The surface this binder covers on its target, an acyl carrier protein from the PVC group of bacteria, centres on a helix that mixes exposed hydrophobic side chains with charged ones. Beside it lie a long loop and a further hydrophobic patch. The binder is a 63-residue miniprotein with four helices.

Target sequence: MATSEEVFEKVQETLVDALGVDDDEVTREATLIGDLGAESIDFLDIIFRLEKNFDIKIPRGELFPENLAAADSGFVEDGVVTDKGIAELRARMPHADVDSFADDPKVENIQELFTVDMICKFLESKVNG

Starting binder: SSPEDRLYEVVKNMTRAQKHAKYRQAVDEAEANGDTESPLYKAMKSLLDHPKGYEYLMSVEGQ

Folding the sequences together gives this model.
């Protein structure tokens, strides 16, 4: 059974390797895009490295949700994530701080849900069952 | 080993530009062969179609 600190240390190493950041930039509160400079090309690499480093499989959509803003979904209206969208985020991302996002749910801020802490909590759940 | 494992072994030491080219090649080959249902194809297609990380995290391919 992996401790929270053991998980964090492996996640930190993964992100340093994948993104070329310094280890002290990788805090639990850091966002992947805004703070650590991740681009779309990096997310698949991050997934691969996590799978290798934790000896697990991460099915598509489990860590990074898919089709959230599908047509006719009602997820976003006028640049704001709707109450339906917030409910979907809570269901699909149980490890993200959706409550804080919901206080000002601008779609442009949705990347703030994707923090190092969210990744750590997902992996703790996956590894420790 | 899985297609994902083989792809990772190829790209793990590549630059972003090299990874982009490799993923585009793999996507183009899959489309030419009609092999567009795999999760790996869909992941590569999405990151190529949505280069800004925010757009990729939303993952809005199709319906």
């Amino acid at each position: 059974m992996a401790t929270s600190e053991e998980v964090f240390e492996k996640v930190q190493e993964t992100l340093v390797d994948a993104l070329g950041v310094d280890d002290d930039e990788v805090t639990r509160e850091a966002t992947l895009i805004g703070d650590l400079g991740a681009e779309s090309i990096d997310f698949l690499d991050i997934i691969f490295r996590l799978e290798k480093n934790f000896d697990i499989k991460i099915p598509r959509g489990e860590l990074f949700p898919e089709n959230l803003a599908a047509a006719d979904s009602g997820f976003v209206e006028d640049g704001v994530v709707t109450d339906k969208g917030i409910a979907e985020l809570r269901a699909r991302m149980p490890h993200a701080d959706v409550d804080s996002f919901a206080d000002d749910p601008k779609v442009e801020n949705i990347q703030e849900l994707f923090t190092v802490d969210m990744i750590c909590k997902f992996l703790e759940s996956k590894v420790n069952g | 080993s899985s297609p994902e494992d083989r792809l990772y072994e190829v790209v793990k030491n590549m630059t972003r530009a090299q990874k982009h080219a490799k993923y585009r090649q793999a996507v183009d080959e899959a489309e030419a062969n009609g092999d567009t249902e795999s999760p790996l194809y869909k992941a590569m297609k999405s990151l190529l179609d949505h280069p800004k990380g925010y757009e990729y995290l939303m993952s809005v391919e199709g319906q």

All the structures here are predicted, and every gain or loss in binding is a model's judgement of the interface, with nothing measured. Each round mutates the template, the best binder so far, and is compared with it.

What happens if we begin with Y23→M in helix 2 and M44→Q in helix 3? Computed binding goes down sharply, and the model cannot place the binder with confidence. In the template, binder Y23 lies against target I41 and L44, while binder M44 only grazes L44. Trading a broad ring for a flexible chain and adding a polar amide nearby may leave this hydrophobic spot poorly covered.

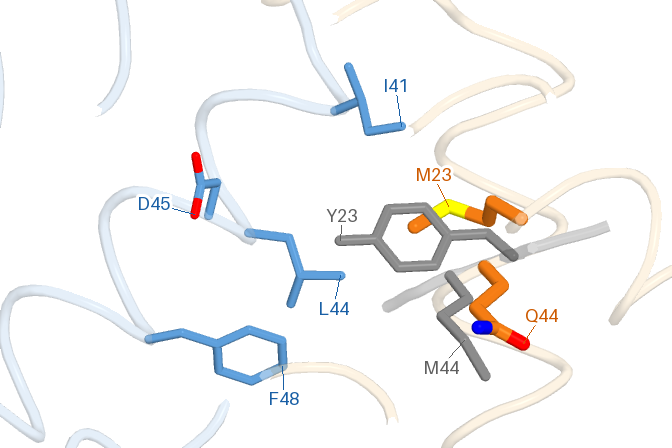
Y23→M and M44→Q beside target I41, L44, D45 and F48, with old side chains gray, new ones orange and target residues blue. In every panel, a dashed line is a polar contact in that particular model; the text goes by what most predictions agree on, which may be fewer bonds.

How about Y23→K, M44→W, G53→Y and S59→N together? The result is far inferior by the score, with no reliable pose. Lysine brings a charge to where the tyrosine met target I41 and L44. Binder G53, whose backbone hydrogen-bonds to target S40, may have no room for a ring. The backbone of binder S59 pairs with that of target N67, so any of several contacts could be upset.

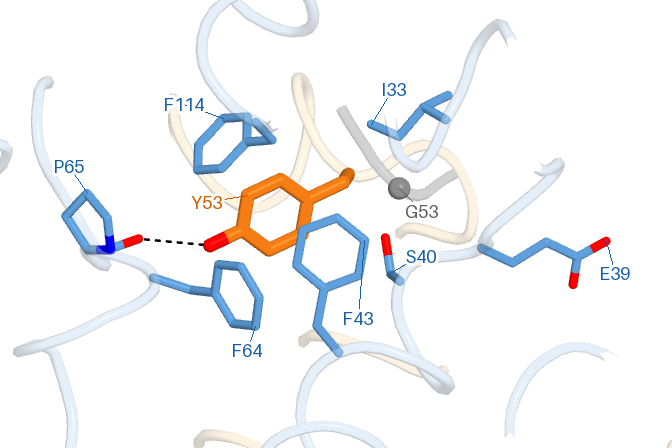
G53→Y near target E39, S40, F43 and F64.

What do D35→E, A43→L, Y54→E and M58→F do? Computed binding goes down. In helix 4, binder F58 reaches a wider hydrophobic patch than methionine did, including target L68, V76 and V107, and binder L43 settles against target L44 and R60. However, binder position 54 leaves target I110 for I33, and binder V60 loses target A69. Position 35 stays out of contact. A carboxylate in greasy surroundings may cost more than the added packing returns.

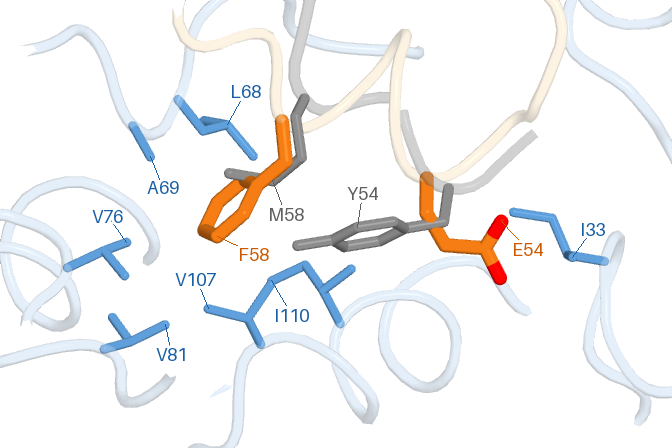
M58→F and Y54→E among target I33, L68, A69, V76, V107 and I110.

Suppose we make E4→D in helix 1 and H50→N in the loop after helix 3? Computed binding goes up, and this pair becomes the template. The contacts do little to explain it. Binder D4 still rests on target F48 and now even sits near the like-charged target E51, while binder N50 keeps the backbone hydrogen bond to target S40. Neither mutation can be credited alone.

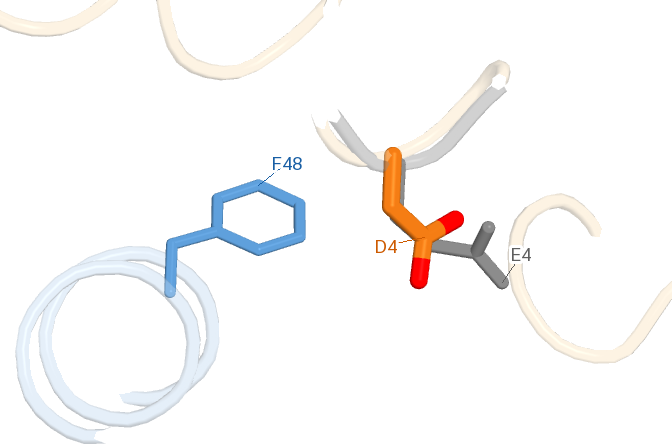
E4→D next to target F48.

What if helix 1 takes two phenylalanines, D4→F and Y8→F? The variant is inferior by the score. Binder F4 touches target L44 as well as F48, and binder F8 keeps the tyrosine's neighbours, target F48, R49 and K52. Yet binder L7 loses target F48, Y23 loses target L44, and K42 loses target R60. The new ring at position 4 may simply displace side chains that already cover this surface.

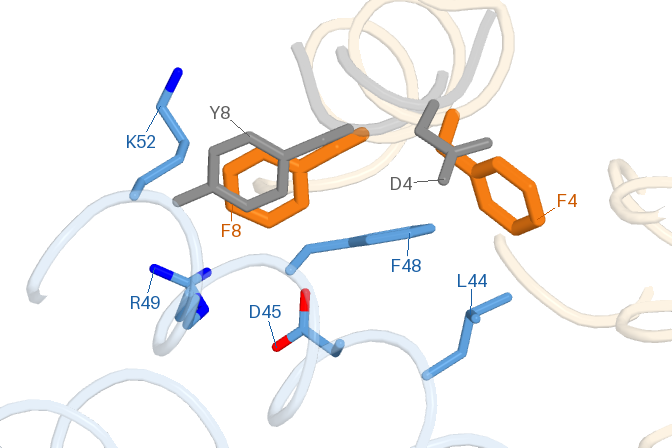
Y8→F and D4→F beside target L44, F48, R49 and K52.

Where do D4→W, K12→Q, M58→Q and Q63→S take us? Computed binding falls steeply, and no dependable pose emerges. Binder M58 had been nestled against target A69 and I110, a setting that probably suits glutamine's amide poorly. Tryptophan also adds bulk beside target F48. Binder K12 held target R49 through a backbone hydrogen bond and Q63 hardly met the target, so those two are less obvious suspects.

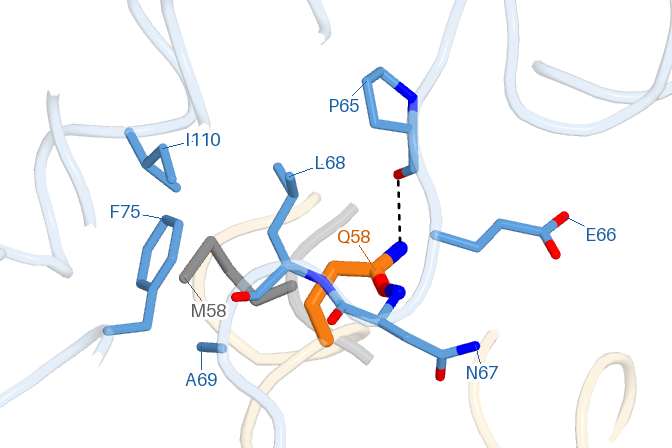
M58→Q near target L68, A69, F75 and I110.

And K19→R, S46→Y, Y54→F and E61→R? This set is superior by the score, and all four are carried forward. In helix 2, binder R19 keeps the salt bridge to target D45 and adds a hydrogen bond to the backbone of target A18. Binder Y46 reaches the long loop, which serine did not, lying on target E66 and bonding to the N67 backbone. Binder F54 meets target V107 and E108, while R61 has no lasting partner.

Nearby, binder H20 and Y23 gain hydrogen bonds to target D42 and D45 respectively, although binder R16 lets go of target E39 and I41. The richer polar network plausibly helps, but the credit belongs to the group.

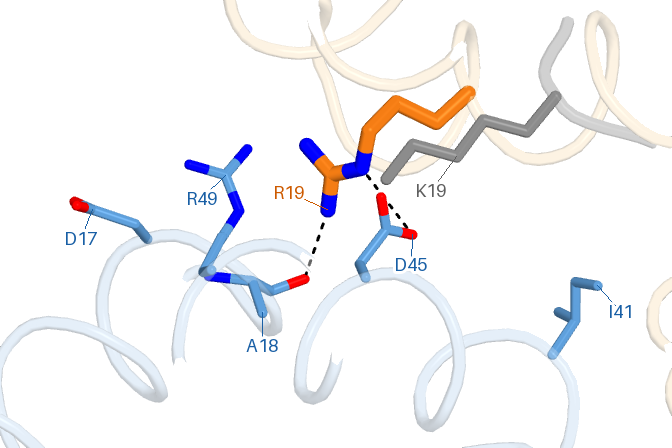
K19→R with target D17, A18, I41, D45 and R49.

What comes of exchanging hydrophobic residues in helix 3, M44→L and L48→F? Computed binding goes down. Binder position 44 still touches target L44, and position 48 still touches target I41, but binder Y23 no longer lies against target D45. Perhaps the altered shapes nudge the tyrosine, since being hydrophobic does not guarantee a fit.

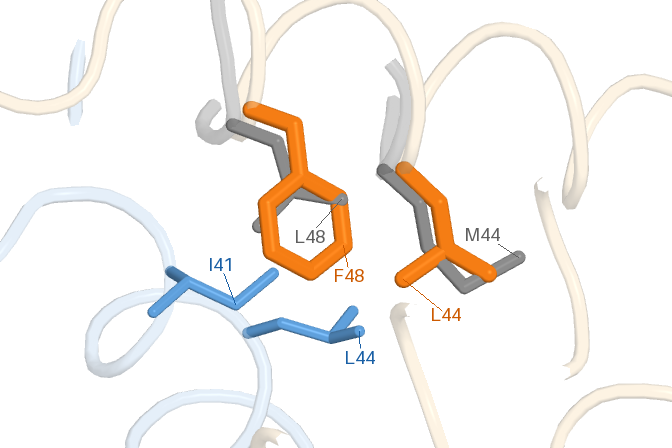
M44→L and L48→F facing target I41 and L44.

How does the template respond to L7→F, R16→T, L40→F and S59→N? It suffers a large drop in computed binding, and its placement becomes uncertain. Binder R16 had formed a salt bridge with target D42 and a hydrogen bond to the G37 backbone, and threonine has neither the charge nor the reach for that arrangement. The two new rings near target F48 could also crowd the interface.

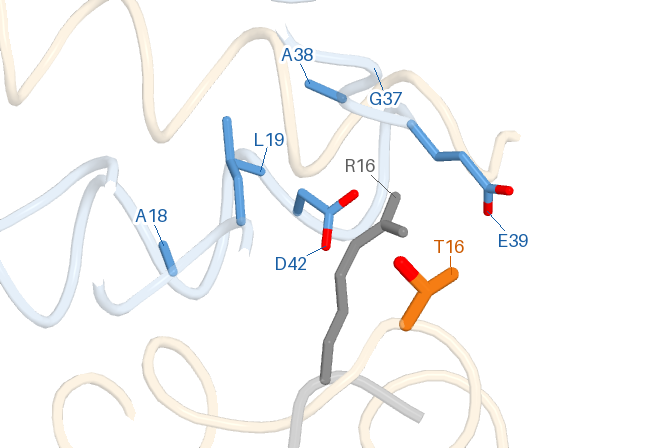
R16→T, with the variant laid onto the template's pose, near target L19, G37, E39 and D42.

What about Y23→K, L47→T, N50→L and Y56→K? By the score this is much inferior, and the model settles on no trustworthy arrangement. Three hydrophobic contacts are altered at once: binder Y23 on target I41 and L44, binder L47 on target I41, and binder Y56 on target F43 and F64. Lysines and a small threonine probably cover these poorly. Leucine also replaces a polar residue beside target S40.

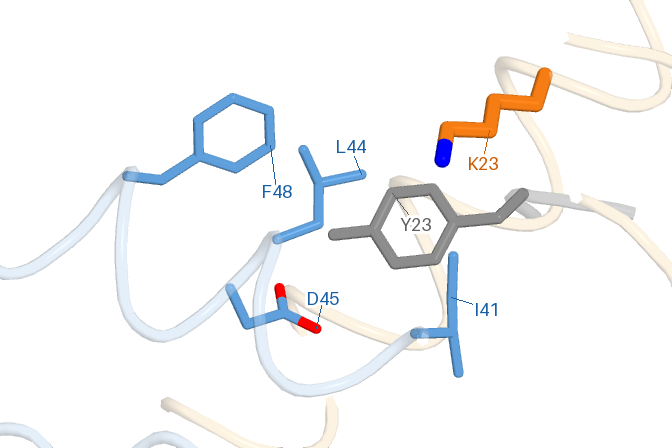
Y23→K, with the variant laid onto the template's pose, near target I41, L44, D45 and F48.

Do V11→T, S38→T and L47→M make a difference? Computed binding rises, and the three join the template. In helix 3, binder M47 keeps leucine's contacts with target S40 and I41 and extends to F43 and L44. Binder T11 only brushes target R49, and T38 has no regular contact. Binder F54 gains a backbone hydrogen bond to target Q111, while binder D5 loses its salt bridge to target K57. Methionine's flexible reach is the likeliest explanation, though it is not tested alone.

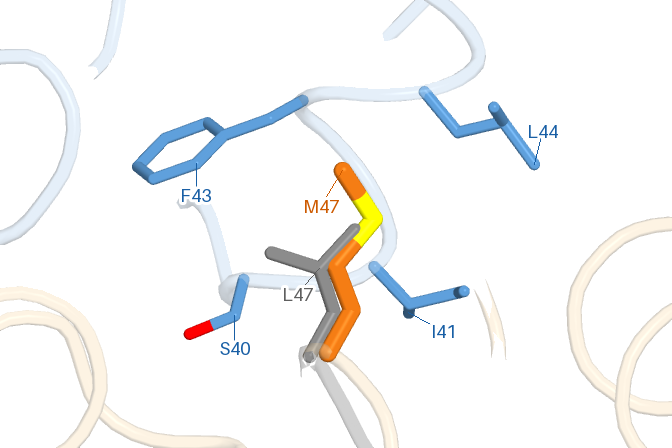
L47→M among target S40, I41, F43 and L44.

What follows from R16→I and L57→K? The pair is inferior by the score, and the binder shifts on the target. Binder I16 still touches target L19 but cannot make arginine's bonds to G37 and D42. In helix 4, binder L57 had sat among target L68, I110, Q111 and F114, with backbone bonds to N67 and L68; lysine holds none of these. New salt bridges, binder D4 to target R60 and binder R19 to target D42, apparently fail to compensate.

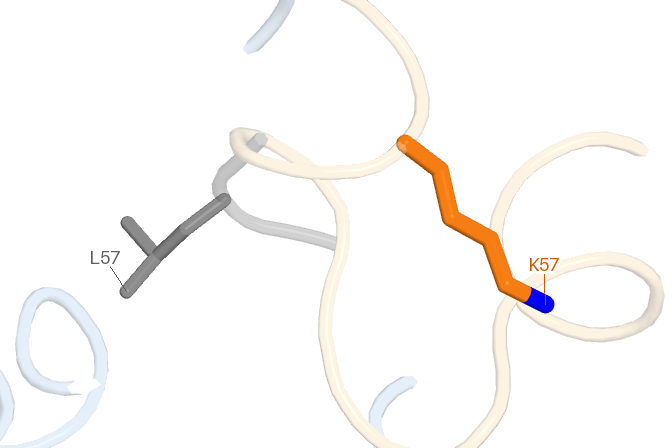
L57→K, with the old binder laid onto the new pose and no target residue close enough to draw.

How do L40→F and V60→D fare? Computed binding drops a long way. Binder V60, just past helix 4, had rested on target A70 and made a backbone hydrogen bond to N67, whereas aspartate only skims N67. Binder F40 finds no stable contact, and binder A43 and M44 lose target R60 and L44 respectively. The ring may disturb helix 3 while the new charge loosens the hold on the loop.

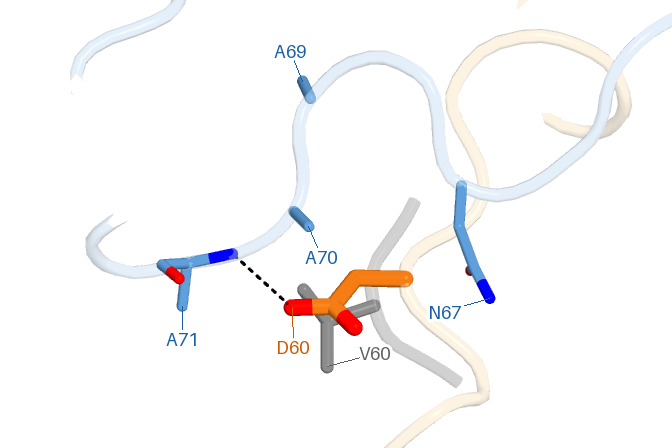
V60→D beside target N67, A69, A70 and A71.

What if the mutations are P51→N, G53→N and S59→H? Computed binding goes down, and the pose moves. Binder N51 hydrogen-bonds to target E39 and the backbones of S40 and I41, but binder K52 loses its bond to S40, which binder N53 scarcely reaches. Binder H59 leans on target N67 without the earlier backbone bond. Proline and glycine may shape this turn in a way that extra hydrogen bonds cannot replace.

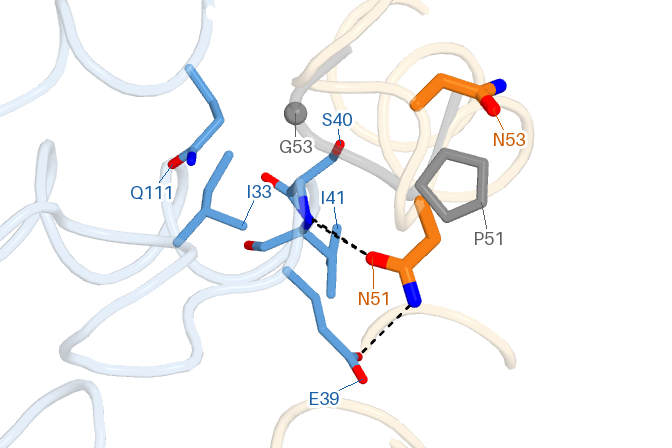
P51→N and G53→N around target E39, S40 and I41.

What is the effect of Y23→W with K42→D? The design is markedly inferior by the score. Binder W23 still lies on target I41 and D45, but loses L44 and the hydrogen bond to D45. Binder position 42 gives up its slight contact with target R60, and binder Y8 comes away from target F48. Tyrosine's particular shape and hydroxyl seem to matter, although the charge reversal at 42 may contribute.

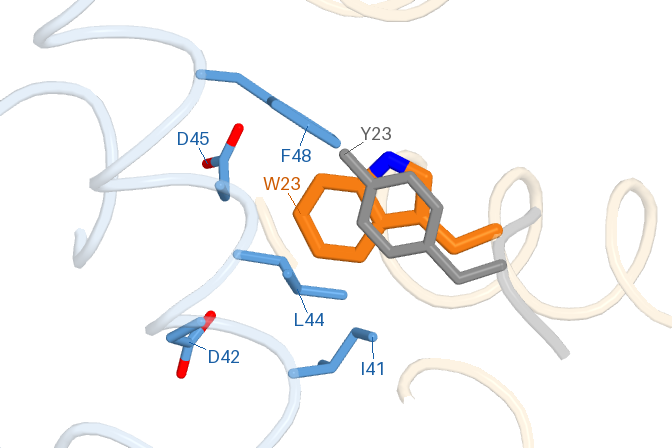
Y23→W with target I41, D42, L44, D45 and F48.

And the conservative pair D4→E and L57→M? Computed binding declines. Binder E4 stays on target F48 and is no longer close to target E51. Binder M57 keeps the backbone bonds to target N67 and L68, but of leucine's packing partners it retains only F114. Branched leucine probably fills this pocket better, though the return to glutamate could also play a part.

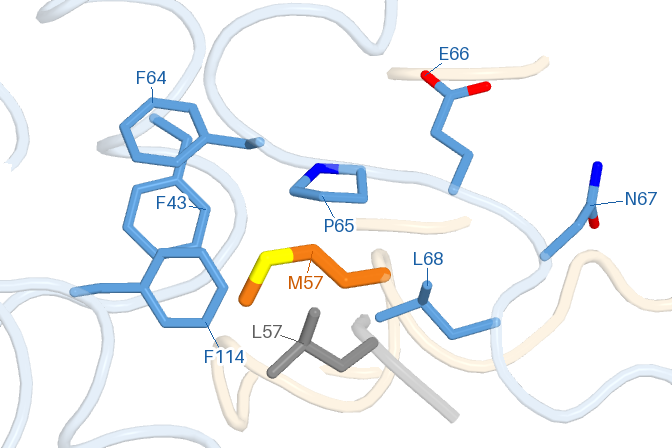
L57→M near target F43, N67, L68 and F114.

Where do K12→E, R19→K and S59→R leave us? Computed binding is far lower. Binder E12 gains a salt bridge to target K52, but binder D5 loses its own, so the target lysine merely changes partners. Binder K19 keeps the bridge to target D45 without arginine's bond to the A18 backbone, and binder R59 loses the backbone bond to target N67. Binder D4 also leaves target F48. These losses may add up.

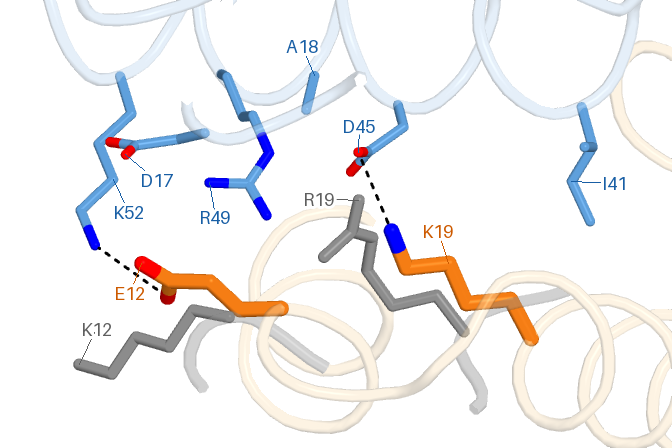
R19→K and K12→E with target A18, D45, R49 and K52.

What do we get from Y23→A, K42→R and S59→L? We get a design greatly inferior by the score, with no credible pose. Alanine removes both the ring that covered target I41 and L44 and the hydroxyl available to D45. Binder K42 was peripheral, while S59 bonded to target N67. Every replacement of binder Y23 has accompanied a large predicted loss, which is suggestive even though each came with other mutations.

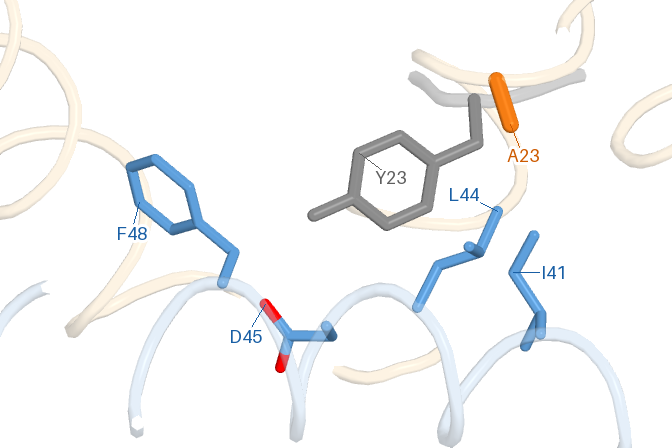
Y23→A opposite target I41, L44, D45 and F48.

What happens with R16→N, A43→G and Y46→F? Computed binding goes down heavily. Binder N16 hydrogen-bonds to target D42 and the A18 backbone, but the salt bridge and the G37 bond are gone. Binder G43 loses target R60, and glycine may weaken helix 3. Binder F46 holds neither target E66 nor N67, suggesting that tyrosine's hydroxyl anchored the ring to the loop.

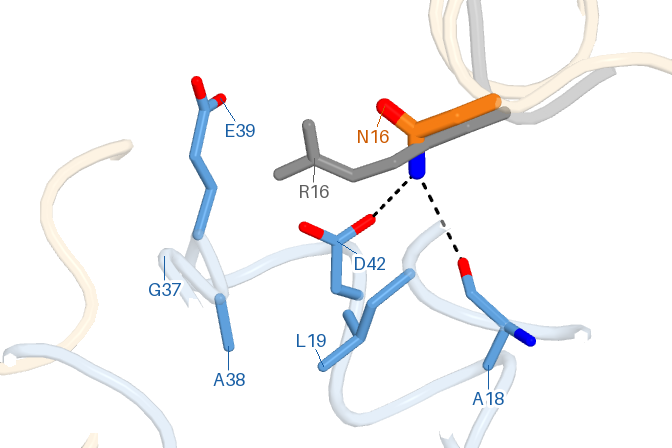
R16→N near target A18, L19, G37 and D42.

The best design overall is therefore the template from round 11, far superior to the start by the score and with a confidently predicted interface. It carries E4→D, V11→T, K19→R, S38→T, S46→Y, L47→M, H50→N, Y54→F and E61→R.

Final binder: SSPDDRLYEVTKNMTRAQRHAKYRQAVDEAEANGDTETPLYKAMKYMLDNPKGFEYLMSVRGQ

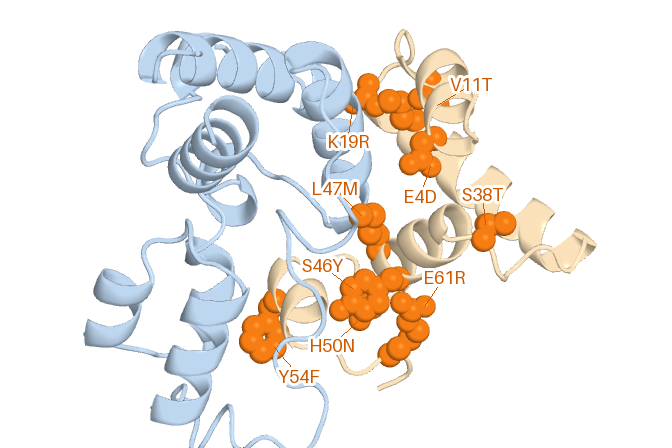
The whole final complex, with the target pale blue, the binder pale orange and side chains that differ from the start as orange spheres.

So what does this target want? Since mutations always came in groups, each preference is an inference. On the target's central helix, the predictions favor tyrosine at binder position 23, covering I41 and L44 while bonding to D45, and methionine at 47, reaching from S40 to L44. They favor arginines at binder 16 and 19, each pairing with a target aspartate, D42 or D45, and a nearby backbone. Binder D4, L7 and Y8 cover target F48, and the turn containing binder P51 and G53 holds target S40.

Along the target's long loop and the patch around I110 and F114, the predictions favor binder tyrosines at 46 and 56, hydrophobic F54, L57, M58 and V60, and a small serine at 59 that keeps the backbone bond to target N67. They disfavor charged or polar side chains at those hydrophobic positions, rings at binder 4 and 40, and replacements that strip a well-placed arginine or tyrosine of its hydrogen bonds.